# Antibody contacts with a YCII-related protein

The target is a bacterial YCII-related domain-containing protein: MFIVILTYKVAIEEVEKHLEAHVEYLKKQYEAGSFIASGRKVPRTGGVILSNTDSKEELENVLSQDPFNINDVADYEIIEFVPTMTSKELEFLKVTM

The starting antibody Fv, with heavy (H:) and light (L:) chains each numbered sequentially: VH: EVQLQESGPSLVKPSQTLSLTCSVTGDSVTSGIWSWIRKFPGNKLEYMGYIYYRGKYSYHPSLKSRISITRDTSKNQYYLQLNSVTTEDTATYYCASENRPVWGAGTTVTVSS VL: DIVLTQSPATLSVTPGDSVSLSCRASQSVIFFLHWYQQKSHESPRLLIKYADNLESGIPSRFSGSGSGTDFTLSINSVETEDFGMYFCQQDKKSLLTFGGGTKLEIK

Co-folded model of the target and the binder:
Amino acid sequence: MFIVILTYKVAIEEVEKHLEAHVEYLKKQYEAGSFIASGRKVPRTGGVILSNTDSKEELENVLSQDPFNINDVADYEIIEFVPTMTSKELEFLKVTM
Amino acid sequence: EVQLQESGPSLVKPSQTLSLTCSVTGDSVTSGIWSWIRKFPGNKLEYMGYIYYRGKYSYHPSLKSRISITRDTSKNQYYLQLNSVTTEDTATYYCASENRPVWGAGTTVTVSS
Amino acid sequence: DIVLTQSPATLSVTPGDSVSLSCRASQSVIFFLHWYQQKSHESPRLLIKYADNLESGIPSRFSGSGSGTDFTLSINSVETEDFGMYFCQQDKKSLLTFGGGTKLEIK
């Protein structure tokens, strides 16, 4: 399971040019099951995406389609973790090892 | 806890420059978006502009020729300069962090001869 | 610029009434719309972020709804402390814009 941290490297006005396309991209990834959640960072310096793709390589392919990535508006950091504990509502994410 | 406090003159003469200071505690002016907002008589709010954590800034188009927003990272302060003021610039001026967000208490500035 | 139009301009109610305040955007702000309360001699207070997310510490009688261009702030069973000004604000497009406000006052 992955946490993707986006950090903007351009002015907010440049990010906003791609914001609508980015939101449509996120909707497609939610429907495809690649992304679980996403949102703006606090402070607003970027965003965070929670993903349950099968591998880091697959996640990188999915992220290459992000309008923010295509237009080079953010840097992407990927953190992998093993969800061995979850709340009851999120048990479908749990990994039994 | 994040706190913002505006300081500066309460009265400015027409054609002069309005200069305000925002003093920030509990956060760094190098983190996120730091803005100036004013409220006119009649309760209309205007977003004047901001300075961004990378030192980039943007201004309302109607103010662009006479506004400047700057910061001093060593003092953890940021500033508003508004040149060539008229009586239409009479307002309550707020500094604001968009991080949480957090607003200052506001300072009322009257432009009058 | 994205223009936010709030209606009604003034809403007179008795404590205990339920009310809805409208905010309409001149173009889509998706869900990047926020609601503030401002009482006399106070700075604005965030109530609702991202159309429908209640801010921590705000009473549950406040709720938000809508997307795109049409947004609603609802107050279920208005209390005496709720009287004041209400503003919507968008941050989909820089520079940010505010609605003209709705004054909630006692009948």

All structures and binding changes here are computed predictions, and none has been confirmed by measurement.

## The two CDR3 loops

Does H:N99P improve complementarity with the target?

Prediction: No, binding is far worse than for the starting design, our first reference. H:N99 rests against target P43, whereas the proline mutant cannot be placed reliably on the target. Proline restricts the backbone and removes its NH, which may distort this short loop.

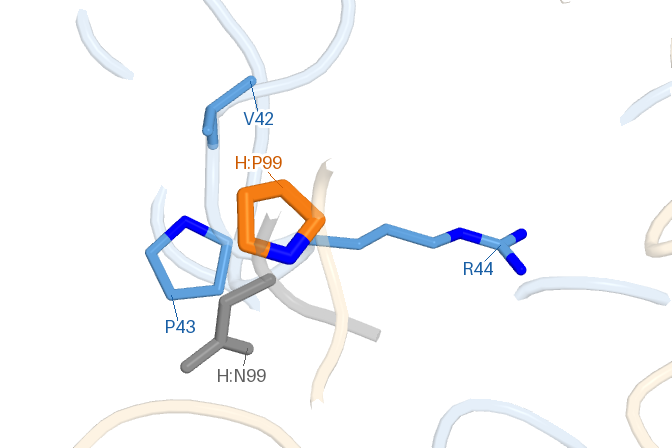
H:N99P near target V42, P43 and R44, with the old side chain gray, the new one orange and target residues blue. Here and below, any dashes link polar atoms that lie close in one sampled model; the text goes by what most predictions agree on, which may be fewer bonds.

What is the expected binding outcome of L:S94H?

Prediction: Probably much improved binding. Serine touches target E13 and makes a backbone hydrogen bond to target E16. Histidine keeps that bond, adds another to E16 and lies against I12 and E16 instead of E13. Its ring plausibly supplies both packing surface and a partner for the carboxylate.

Elsewhere, L:K92 gains a salt bridge to target E20 and H:R54 a hydrogen bond to the target Y8 backbone, while H:Y50 loses its bond to target E13. This mutant becomes the reference.

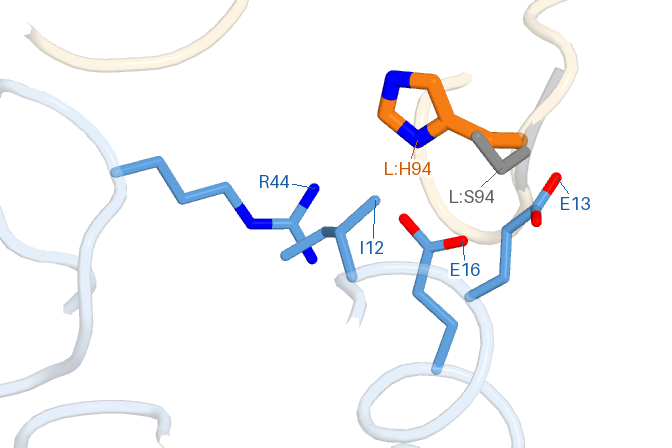
L:S94H with target I12, E13, E16 and R44.

## CDR-L1 and CDR-L3

Should L:F32L be avoided?

Prediction: Yes, binding drops sharply. L:F32 spans target L19 and V23 in the helix and R40 in a strand. With leucine, no dependable binding arrangement emerges. Hydrophobicity alone seems insufficient here, perhaps because bridging these residues takes a broad, flat ring.

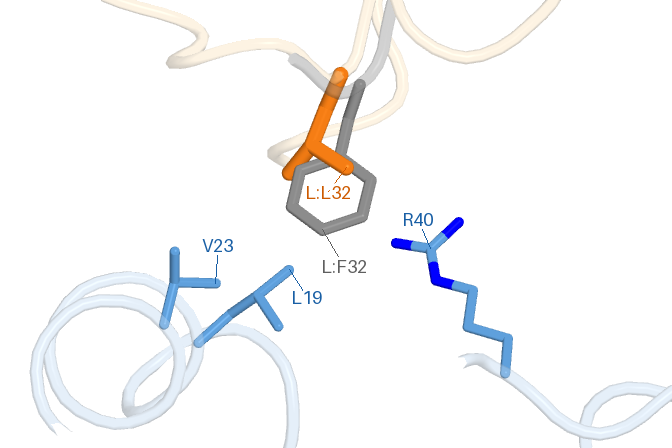
L:F32L overlaid on the reference pose, with target L19, V23 and R40.

Does L:I30Y improve the fit to the target?

Prediction: No, binding worsens. Isoleucine nestles against target E20 and V23, but tyrosine finds no lasting contact. Its long ring may fit this helix surface less well than a compact, branched side chain. H:Y50 regains its bond to target E13, while H:R54 loses its bond to target Y8.

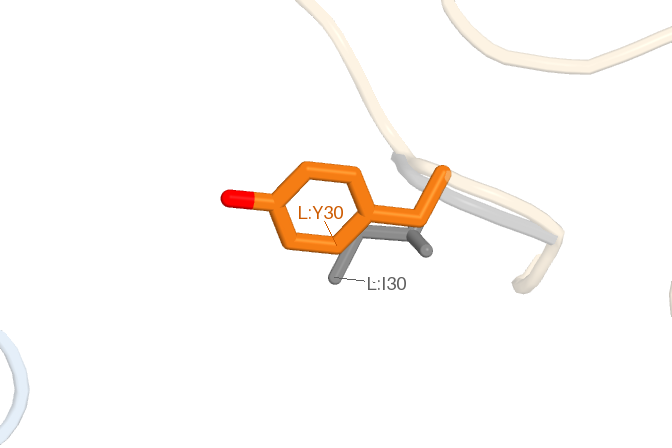
L:I30Y with the reference binder overlaid on the mutant pose, and no target residue close enough to draw.

What is the expected binding outcome of L:H94R?

Prediction: Probably greatly diminished binding. Histidine fits against target I12 and E16 and hydrogen-bonds to E16, whereas the arginine mutant has no trustworthy placement. Although a positive charge looks suited to nearby glutamates, the site probably depends more on histidine's shape and bonding geometry.

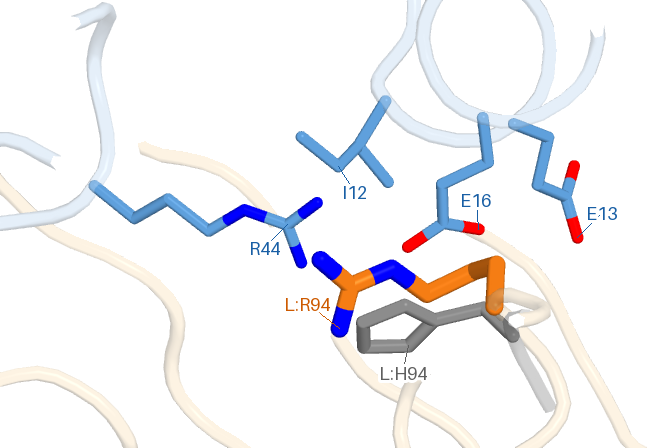
L:H94R overlaid on the reference pose, with target I12, E13, E16 and R44.

## Across both chains

Should H:N99Q be avoided?

Prediction: Yes, binding drops. Glutamine contacts target P43 just as asparagine does, so the contacts do not explain the loss. One possibility is that the longer, more flexible side chain costs more to hold in place and gains nothing in return.

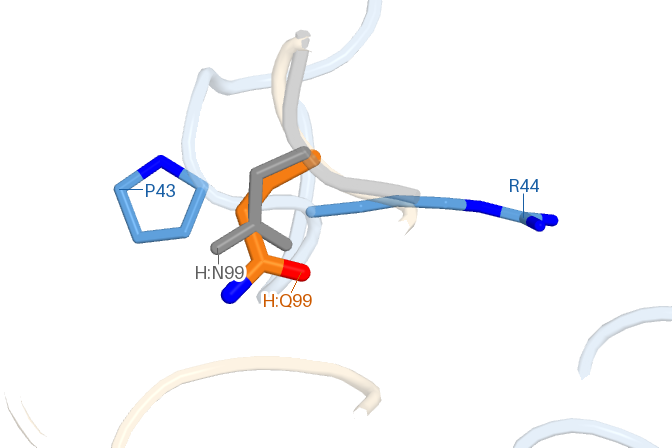
H:N99Q with target P43 and R44.

Do L:F32L and L:K93N together improve complementarity?

Prediction: No, binding is far worse. In the reference, L:F32 covers target L19, V23 and R40, while L:K93 only grazes target E16. The double mutant cannot be positioned with confidence. L:F32L alone also causes a large predicted loss, so the effect of L:K93N remains unknown.

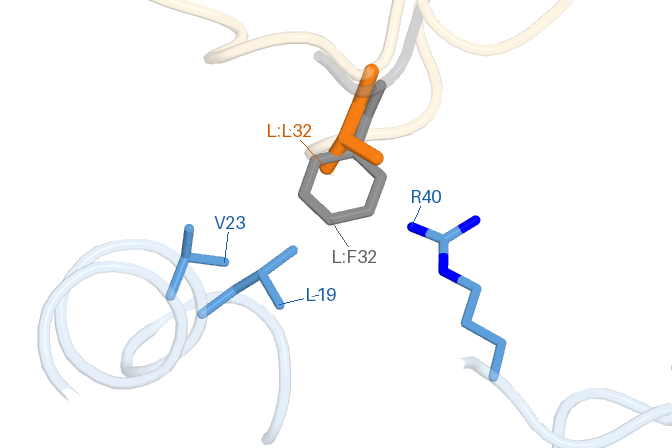
L:F32L in the double mutant, with target L19, V23 and R40.

What is the expected binding outcome of H:Y52L?

Prediction: Probably much weaker binding. Tyrosine presses against target I12 and hydrogen-bonds to the target R44 backbone. Leucine merely brushes I12 and has no hydroxyl, so it likely fails at both jobs. H:R54 also loses its bond to target Y8 and H:K56 its contact with target A11, although H:Y50 recovers its bond to target E13.

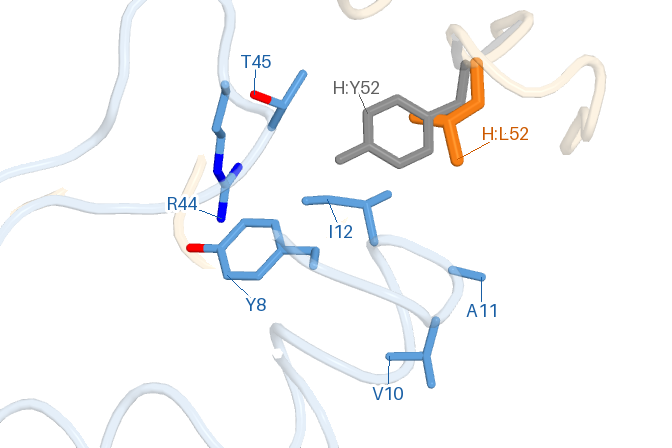
H:Y52L with target Y8, V10, A11, I12, R44 and T45.

Should L:K92N be avoided?

Prediction: Yes, binding falls steeply. Lysine forms a salt bridge with target E20. The shorter, neutral asparagine only skims target E16, R40 and R44, and L:H94 stops packing against E16. Both reach and positive charge seem useful along this acidic helix.

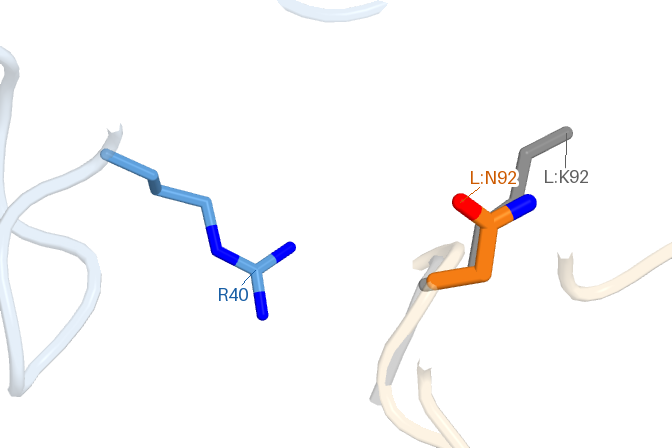
L:K92N near target R40, with the reference binder overlaid on the mutant pose.

Does L:F32T improve the fit to the target?

Prediction: No, binding worsens greatly. Threonine gives up phenylalanine's contacts with target L19 and V23 and hardly reaches R40. The interface rearranges: H:I33 and H:Y50 gain contacts, while H:R54, H:K56 and L:I30 lose some. As with leucine, a smaller side chain apparently cannot stand in for the ring.

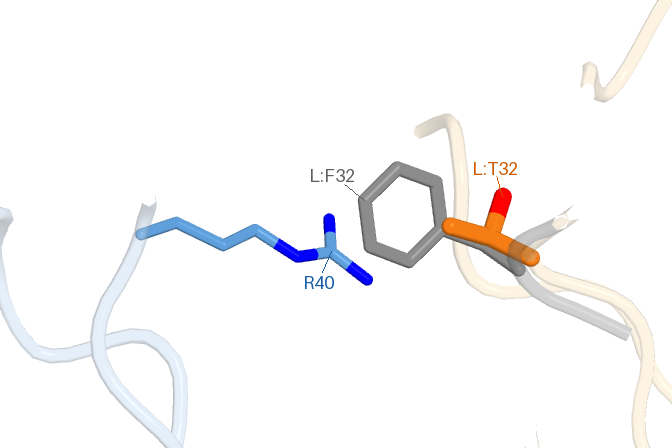
L:F32T near target R40, with the reference binder overlaid on the mutant pose.

## The heavy-chain loops

What is the expected binding outcome of H:S31F?

Prediction: Probably unchanged binding. Serine scarcely meets target P43, whereas phenylalanine lies against both P43 and T45. Meanwhile, H:Y50 gains its bond to target E13 and H:R54 loses its bond to target Y8. There is room for a ring, but extra contact brings no clear benefit, and the replacement is not kept.

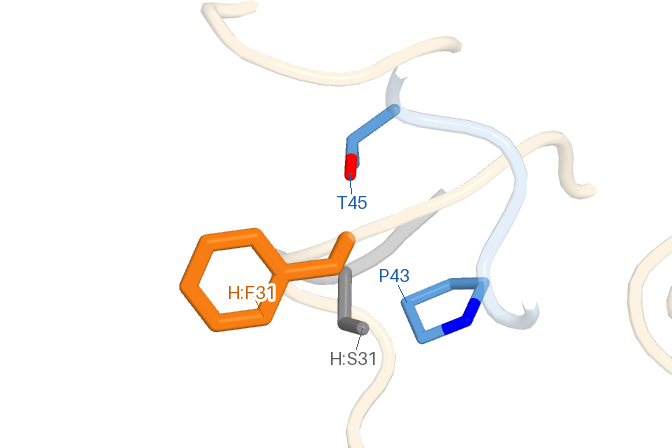
H:S31F with target P43 and T45.

Should the combination of H:S58Q and H:N99D be avoided?

Prediction: No, it boosts binding. H:D99 keeps asparagine's contact with target P43, adds packing against R44 and hydrogen-bonds to the R44 backbone. Aspartate preserves the short length, and its charge may suit the neighboring arginine, though no salt bridge appears.

H:Q58 trades serine's hydrogen bond to target E13 for a glancing contact, while H:Y50 regains a bond to E13. Neither replacement is tested alone, so the credit belongs to the pair. Both enter the reference.

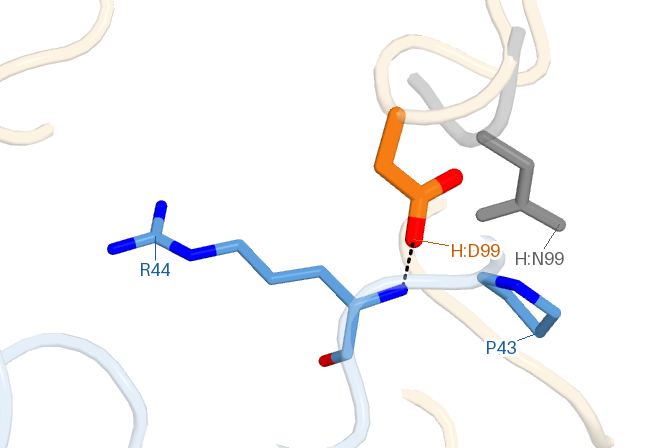
H:N99D in the double mutant, with target P43 and R44.

Does H:K56E improve complementarity with the target?

Prediction: Yes, binding improves. Lysine and glutamate both rest on target A11. The difference appears at nearby H:R54, which now packs against target V10 and hydrogen-bonds to its backbone. Reversing the charge may help settle that arginine against the target loop, an indirect benefit. This mutant becomes the reference.

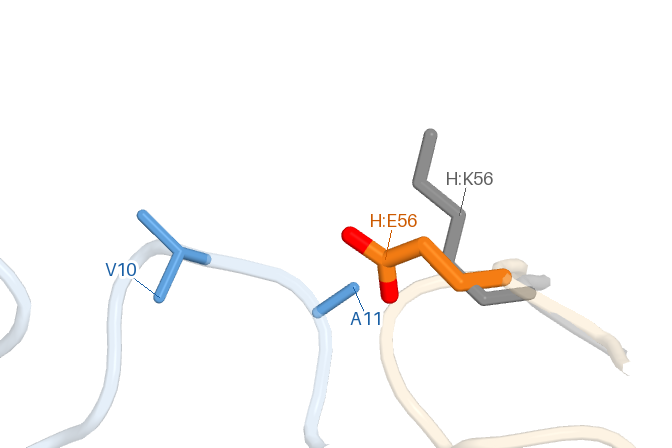
H:K56E with target V10 and A11.

## CDR-L1, CDR-L2 and CDR-H2

What is the expected binding outcome of L:I30S with L:Y50I?

Prediction: Probably a large loss of binding. Isoleucine at L:30 covers target E20 and V23, but serine only grazes V23. Tyrosine at L:50 lies against target R40, but isoleucine makes no persistent contact. Both replacements remove packing surface, and their shares of the loss cannot be separated.

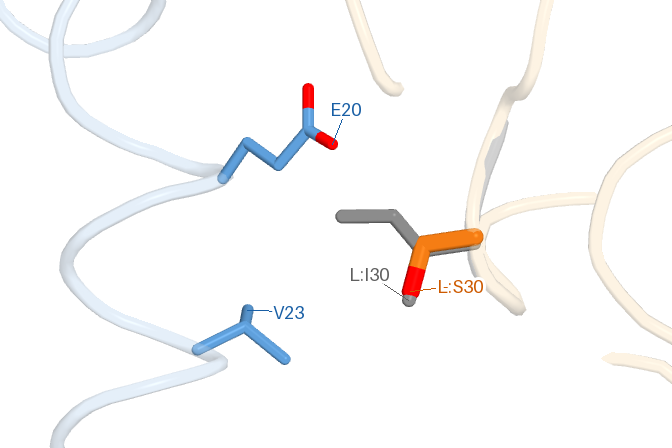
L:I30S in the double mutant, with target E20 and V23.

Should H:Y52F with H:E56P be avoided?

Prediction: Yes, binding drops. H:F52 still meets target I12 but lacks the hydroxyl that bonds to the target R44 backbone. H:P56 keeps the contact with target A11 but removes a charge and stiffens the loop. H:R54 loses its bonds to the target K9 and V10 backbones, and H:I33 its contact with R44, while H:Y53 gains a bond to the target T45 backbone. Either replacement, or both, could be responsible.

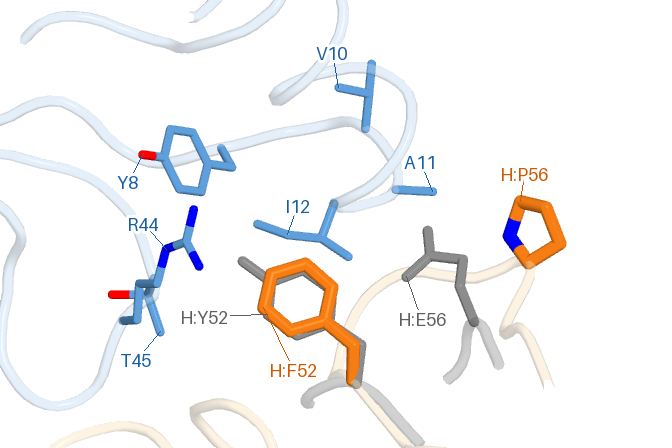
H:Y52F and H:E56P with target Y8, V10, A11, I12, R44 and T45.

Does L:Y50D improve the fit to the target?

Prediction: No, binding worsens. Tyrosine packs against target R40, whereas aspartate, despite its complementary charge, holds no steady contact. It may be too short, and R40 already has a salt-bridge partner in L:D91.

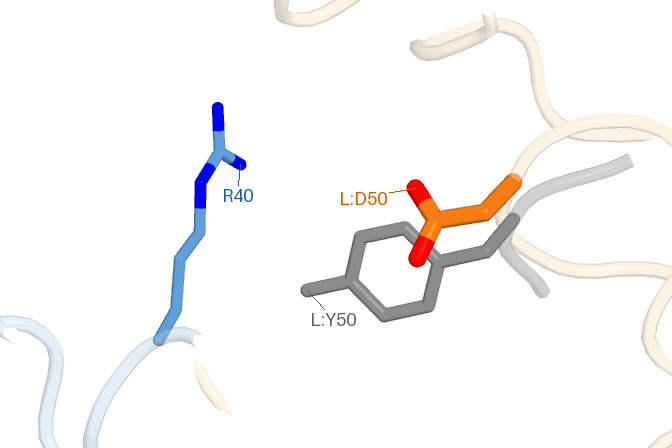
L:Y50D with target R40.

## The whole interface

The best design carries L:S94H, H:S58Q, H:N99D and H:K56E. It has a confidently modelled interface and is predicted to bind far better than the starting design.

Final sequences: VH: EVQLQESGPSLVKPSQTLSLTCSVTGDSVTSGIWSWIRKFPGNKLEYMGYIYYRGEYQYHPSLKSRISITRDTSKNQYYLQLNSVTTEDTATYYCASEDRPVWGAGTTVTVSS VL: DIVLTQSPATLSVTPGDSVSLSCRASQSVIFFLHWYQQKSHESPRLLIKYADNLESGIPSRFSGSGSGTDFTLSINSVETEDFGMYFCQQDKKHLLTFGGGTKLEIK

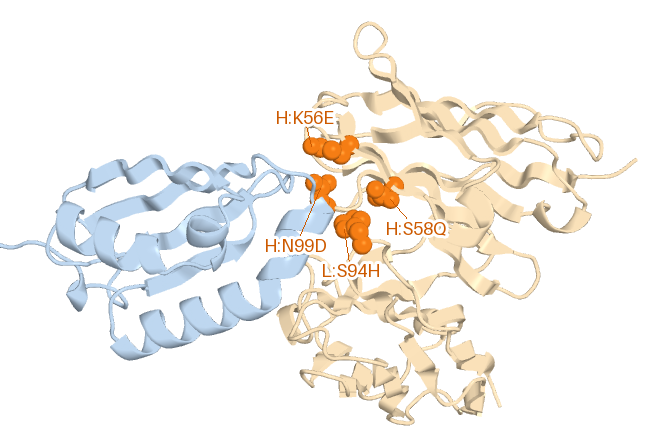
The final complex, with the target pale blue, the binder pale orange and side chains that differ from the start as orange spheres.

Along the target helix, the predictions favor histidine at L:94 against I12 and E16, lysine at L:92 to pair with E20, and isoleucine at L:30 against E20 and V23. Around target R40, they favor aromatic rings at L:32 and L:50, alongside the salt bridge from L:D91, a position left untested.

At the target loops, they favor tyrosine at H:52 to link I12 with the R44 backbone, and glutamate at H:56 beside A11, with H:R54 bonding to the K9 and V10 backbones. A short aspartate at H:99 suits target P43 and R44, though it is supported only together with H:Q58 near target E13.

The predictions argue against shrinking the aromatic contacts, removing the lysine at L:92, or placing proline or glutamine at H:99. Added bulk is no sure gain, as L:I30Y and H:S31F show. Nor is an opposite charge enough: L:H94R and L:Y50D suggest that a side chain must first fit its site.